# Mutations in a nanobody designed against Prostate and testis expressed protein 1

The starting design is a 125-residue nanobody whose three binding loops (CDR1 to CDR3) lie mostly against the strands of its target, Prostate and testis expressed protein 1 from Mustela. All structures here are predicted, and all binding outcomes are computed from them rather than measured.

Target sequence: MTDLVQCRMCHLQFPGERCSRGRGVCTATEDEGCVTGRIFKKDGTLWLTFMGCLENCANVDKIKWSVYLVTFRCCRVSDLCNENL

Starting design: QVQLQESGGGLVQAGGSLRLSCAASGHTSLINAYGWFRQAPGKEREFVGAISWSGGRTSYADSVKDRFTISRDNAKNTVYLEMNNLKPEDTAVYYCAASLMYPDSDGVEELYGYWGQGTQVTVSS

In silico complex, binder last:
């Protein structure tokens, strides 16, 4: 039991900007991965990016969430691997 | 396509306790956290607390810390807010909401895509 990984955390990031809220690091447990999520408006433009530790993290492509579309990208290969996803 | 239904609100005397429930139904696969928010008349909606999908992470606003507890039913898409030592300033409409991920303690409303209709809690002195 040795595989904890640290992930970039950012609760709210607007396109082209640095993290607006919740910038930090979280420690992903065995059941978590590092996520970078993107929320798109209906017309396909990026609205928000978020990053963090997510339980049972799995890639998700343009799935409906409220009036938006969401994409998740997950990694666990190294500390802060989600920072450039 | 997610529905959230709060229940359990009502009138209670100061110092009393109340438990709110929030049942989630529909396409819940992207829900990774639940949050509770409240709004008193004439005030902005404020964060009360949040719980991760598994129940392993919880956070609370400072104003309710040590008095309120958020929990999940192991077998269901139901979240609870247990409120103890209630004060008149806790009077508000309480909303549950579903989020794409667990925010620490700042209640980033942009991540909450689905909201319940709210349940009234009134604390008399």

Numbering is sequential along each chain, not by an antibody scheme. Binder Leu30 and Leu100 share a hydrophobic surface around target Trp65 and Phe72, and binder Tyr114 lies against target Trp65 and Ser66. In CDR2, Ser54 and Arg57 meet target Glu55 and Glu32, respectively. The middle of CDR3 covers target His11 and its neighbors.

1. Met101Phe and Gly113Met, both in CDR3, are together predicted to impair binding severely. In the starting design, Met101 rests on target Phe50 and Met51, and the Gly113 backbone hydrogen-bonds to target Ser66. The mutant cannot be placed reliably on the target. Added bulk may be responsible, but the two effects cannot be separated.

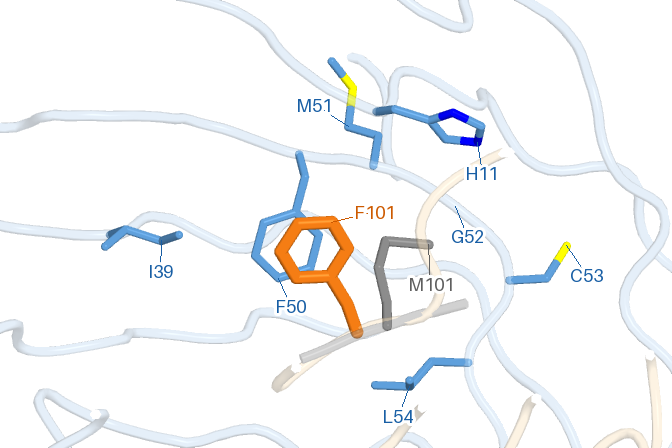
Met101Phe overlaid on the earlier pose, with the old side chain gray, the new one orange, and target residues, including Phe50 and Met51, blue. Only one of the repeated predictions is pictured each time, with dashes for its possible hydrogen bonds; a bond that most other predictions lack is treated as absent in the text.

2. With Arg57Tyr in CDR2, the modelled interaction gets much weaker. Arginine forms a salt bridge with target Glu32 and a hydrogen bond to the backbone of target Thr27. The mutant has no dependable pose, plausibly because a neutral, rigid ring replaces neither the charge nor the reach of arginine.

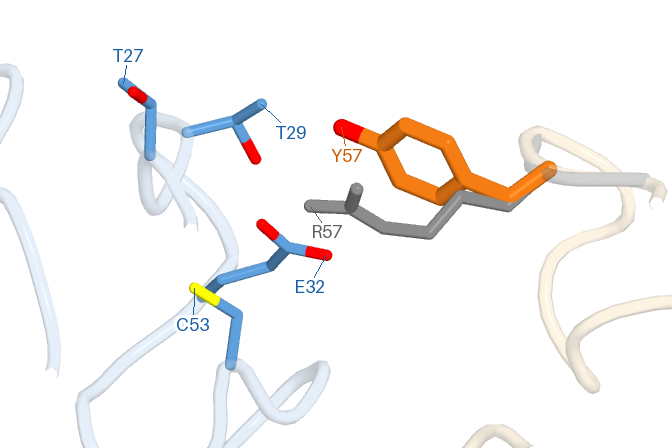
Arg57Tyr overlaid on the earlier pose, near target Thr27 and Glu32.

3. The mutant combining Leu30Met in CDR1 with Leu100Phe in CDR3 is predicted to bind far worse. Leu30 contacts target Val60, Ile63, Trp65 and Phe72, while Leu100 contacts target Ile39, Phe50, Trp65, Val70 and Phe72. No convincing complex emerges even though both replacements are hydrophobic, which suggests that shape matters at one or both positions.

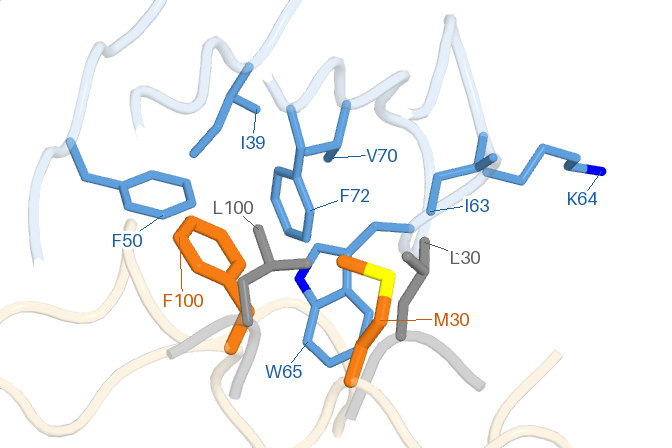
Leu30Met and Leu100Phe among target Phe50, Ile63, Trp65 and Phe72.

4. Pairing Leu30Phe with Gly113Asp is computed to be strongly unfavorable. The mutant's placement is uncertain, so its contacts cannot be read. Phenylalanine may crowd the space leucine fills between target Ile63 and Trp65, or aspartate may disturb the backbone hydrogen bond from glycine to target Ser66.

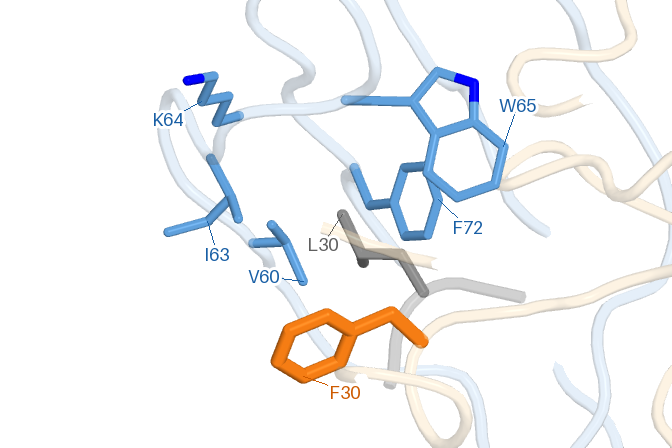
Leu30Phe overlaid on the earlier pose, beside target Val60, Ile63, Trp65 and Phe72.

5. Leu100Asn with Tyr114Leu, both in CDR3, is expected to give a much weaker binder. No reliable pose is found. Asparagine brings a polar amide to a hydrophobic site, and leucine lacks the ring and hydroxyl of Tyr114, which lies on target Trp65 and hydrogen-bonds to the backbone of target Ser66. Either change could be costly.

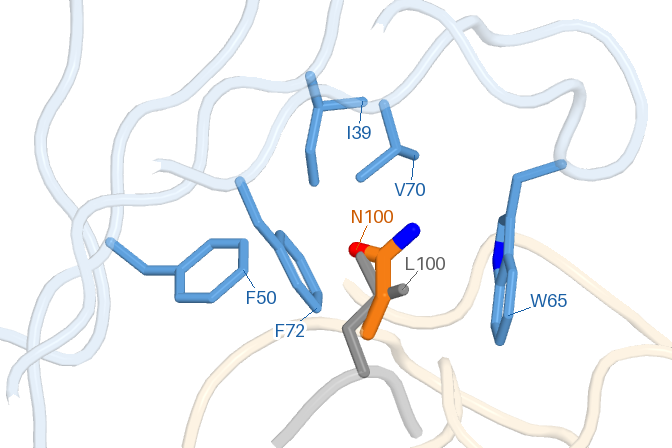
Leu100Asn among target Ile39, Phe50, Trp65, Val70 and Phe72.

6. Ser54Lys in CDR2 leaves predicted binding about the same and is not kept. Lysine retains the backbone hydrogen bond to target Glu55 but trades serine's side-chain hydrogen bond for packing against target Glu55 and Asn56. Binder Arg57 also loses its bond to target Thr27. The gains and losses appear to cancel.

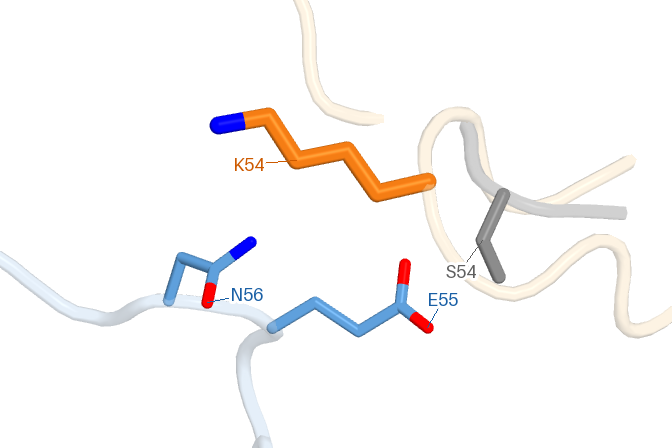
Ser54Lys beside target Glu55 and Asn56.

7. Trp53Met in CDR2 is predicted to impair binding. Tryptophan only grazes target Glu55 and Asn56, and methionine only Glu55. However, binder Ser54 loses its hydrogen bonds to target Glu55, as does binder Arg57 its bond to target Thr27. The large ring may therefore hold its neighbors in position.

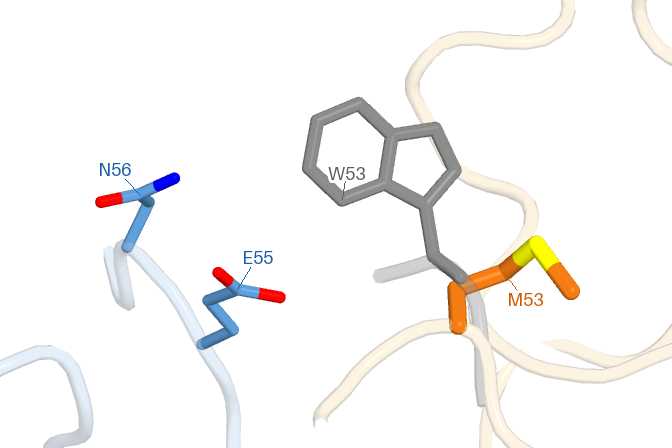
Trp53Met near target Glu55 and Asn56.

8. With Leu100Tyr and Asp104Ile in CDR3, the modelled interaction gets far weaker, and no trustworthy pose remains. Asp104 only skims target Met9 and His11, whereas Leu100 is surrounded by hydrophobic target residues. A poor fit of the larger, more polar tyrosine is the likelier cause, though it is not tested alone.

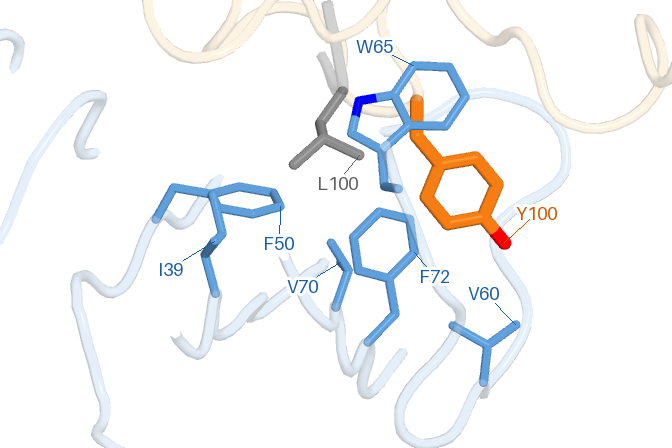
Leu100Tyr among target Ile39, Phe50, Trp65 and Phe72.

9. Ile31Val in CDR1 and Gly56Arg in CDR2 are together predicted to improve binding, and this mutant replaces the starting design as the running best. Valine keeps isoleucine's contact with target Trp65. Arginine forms a salt bridge with target Glu55, where glycine has no lasting contact. The new charge pair probably explains the gain, although valine may contribute.

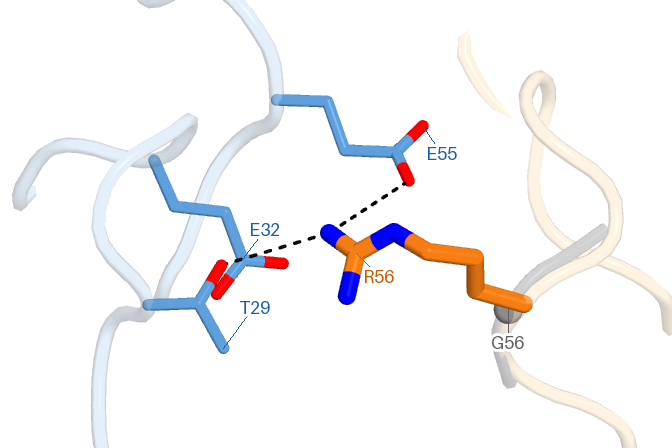
Gly56Arg near target Thr29, Glu32 and Glu55.

10. The Arg57Leu mutant is predicted to bind worse than the running best. Leucine gives up the salt bridge to target Glu32 and the hydrogen bond to target Thr27, and finds no stable contact of its own. Binder Trp53 settles against target Glu55, but binder Ser54 loses its backbone bond there. As with tyrosine, removing the positive charge seems costly.

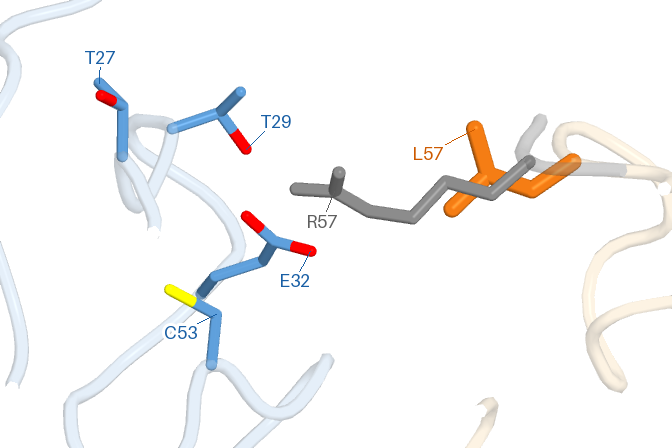
Arg57Leu near target Thr27 and Glu32.

11. Tyr114Thr is computed to be highly unfavorable. Threonine loses tyrosine's packing against target Trp65 and Ser66 and its hydrogen bond to the Ser66 backbone. Neighboring binder Gly113 also loses its bond to that serine. A short side chain apparently cannot secure this end of CDR3.

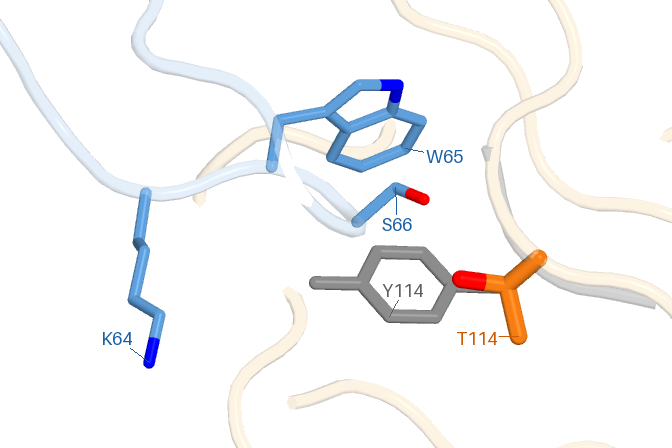
Tyr114Thr beside target Lys64, Trp65 and Ser66.

12. With Pro103Phe in CDR3, the modelled interaction gets much stronger, and the mutation is carried forward. Proline contacts only target His11, whereas phenylalanine also reaches target Met9 and Met51, whose flexible, nonpolar side chains suit an aromatic ring. Binder Met101 gains contacts with target Val35, Cys53 and Leu54, suggesting that the surrounding loop also sits more snugly.

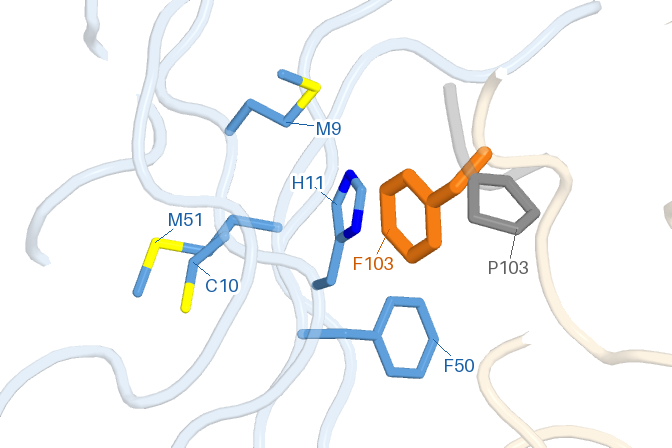
Pro103Phe among target Met9, His11 and Met51.

13. Phe103Leu with Leu111Ile, both in CDR3, is expected to give a far weaker binder. Leu103 touches only target His11, and binder Met101 loses its recently gained contacts and returns to target Met51. Ile111 merely brushes target Phe50, against which leucine packs. Both mutations thin the hydrophobic contact, so both may contribute.

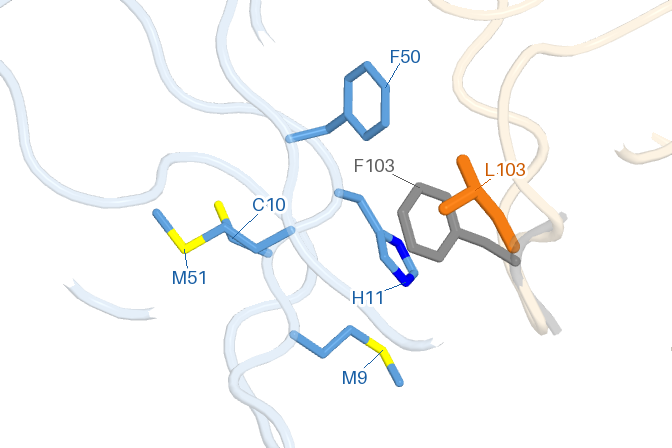
Phe103Leu among target Met9, His11 and Met51.

14. Thr28Asn in CDR1 with Ser105Arg in CDR3 is computed to be favorable, and both join the running best. Unlike threonine, asparagine engages the target, hydrogen-bonding to the Lys64 backbone and lying against Trp65. Binder Leu30 also gains target Val70, although binder Gly113 loses its bond to target Ser66. Position 105 makes no persistent contact before or after, so Asn28 is the more likely, but unproven, source of the gain.

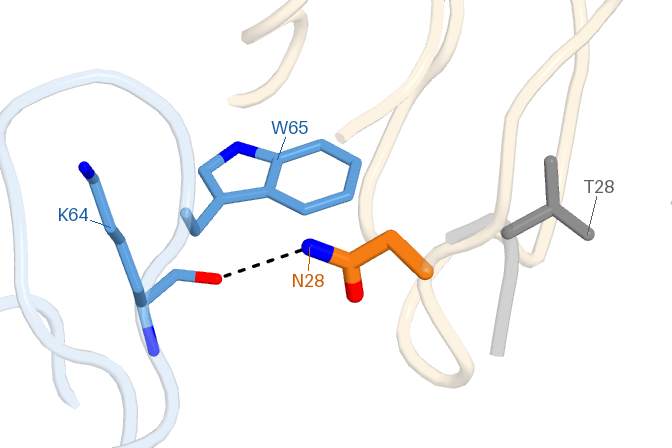
Thr28Asn beside target Lys64 and Trp65.

15. The mutant carrying Phe103Arg and Gly113Met is predicted to bind much worse. Arginine loses target Met9 but hydrogen-bonds to target His11 and the backbones of Cys10 and Met51. Methionine adds broad packing, including against target Trp47, Trp65 and Tyr68. Meanwhile, binder Asp106 loses its packing against target His11 and its salt bridge with target Arg21. The contacts alone do not explain so large a drop; placing a charge on a partly nonpolar patch may be costly.

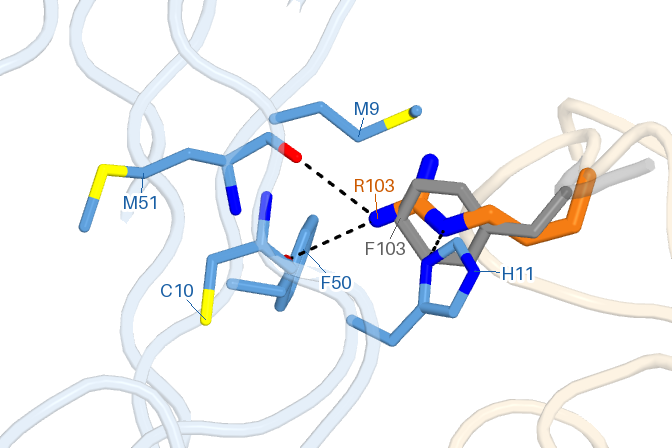
Phe103Arg among target Met9, Cys10, His11 and Met51.

16. Ser54Arg leaves the modelled interaction essentially unchanged, so serine stays. Arginine replaces the hydrogen bond to target Glu55 with a salt bridge and packing, while binder Met101 loses target Leu54. As with lysine, a positive charge here seems to offer no net advantage over serine.

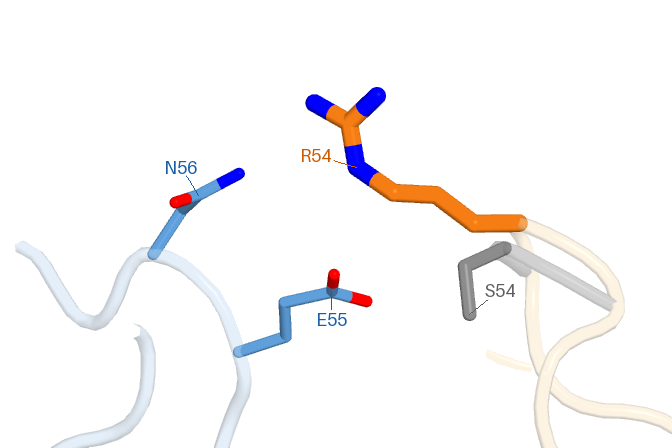
Ser54Arg beside target Glu55 and Asn56.

17. Arg56Ala in CDR2 and Ser99Asp in CDR3 are together predicted to impair binding and are not retained. Alanine removes the salt bridges that Arg56 now makes with target Asp31 and Glu55. Position 99 only grazes target Trp65 in either form, and binder Leu111 gains a backbone hydrogen bond to that tryptophan. The lost charge pairing is the simplest explanation, though aspartate may also play a part.

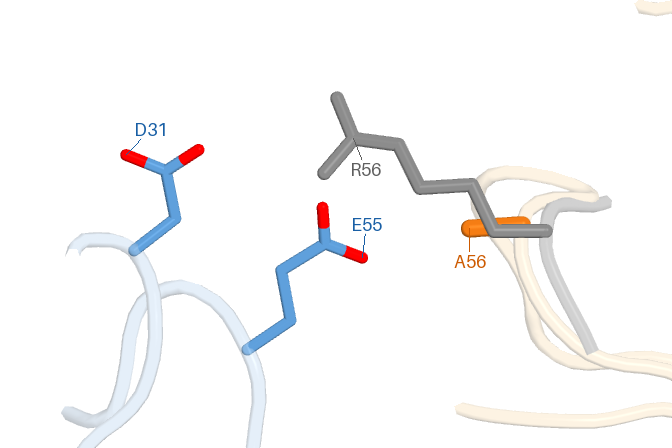
Arg56Ala near target Asp31 and Glu55.

The best design overall is mutant 14, which carries Thr28Asn, Ile31Val, Gly56Arg, Pro103Phe and Ser105Arg. It is predicted to bind far better than the starting design, and its interface is modelled with confidence.

Final design: QVQLQESGGGLVQAGGSLRLSCAASGHNSLVNAYGWFRQAPGKEREFVGAISWSGRRTSYADSVKDRFTISRDNAKNTVYLEMNNLKPEDTAVYYCAASLMYFDRDGVEELYGYWGQGTQVTVSS

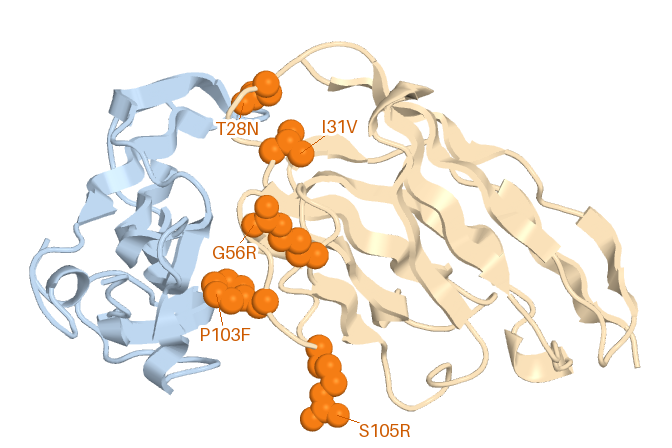
The whole final complex, with the target pale blue, the binder pale orange, and side chains that differ from the start as orange spheres.

The predictions favor a binder that covers this target's hydrophobic strands with closely fitting side chains. Leucines at binder positions 30 and 100 fill the surface around target Trp65 and Phe72, and every mutant replacing either fares far worse, although each carries two mutations. Binder Met101 and Leu111 cover target Phe50. Single mutations support aromatic rings at two binder positions: Phe103 against target Met9 and His11, and Tyr114 against target Trp65 and Ser66.

Around this core, the predictions favor arginines at binder positions 56 and 57, facing target Asp31, Glu55 and Glu32, and probably asparagine at 28 to meet the backbone of target Lys64. Binder Trp53 appears to support CDR2 despite little direct contact, while position 54 accepts serine, lysine or arginine. The changes to avoid, on this computed evidence, are altering the size or polarity of the core leucines, removing the rings at binder positions 53, 103 or 114, and neutralizing the arginines that face the target's acidic patch.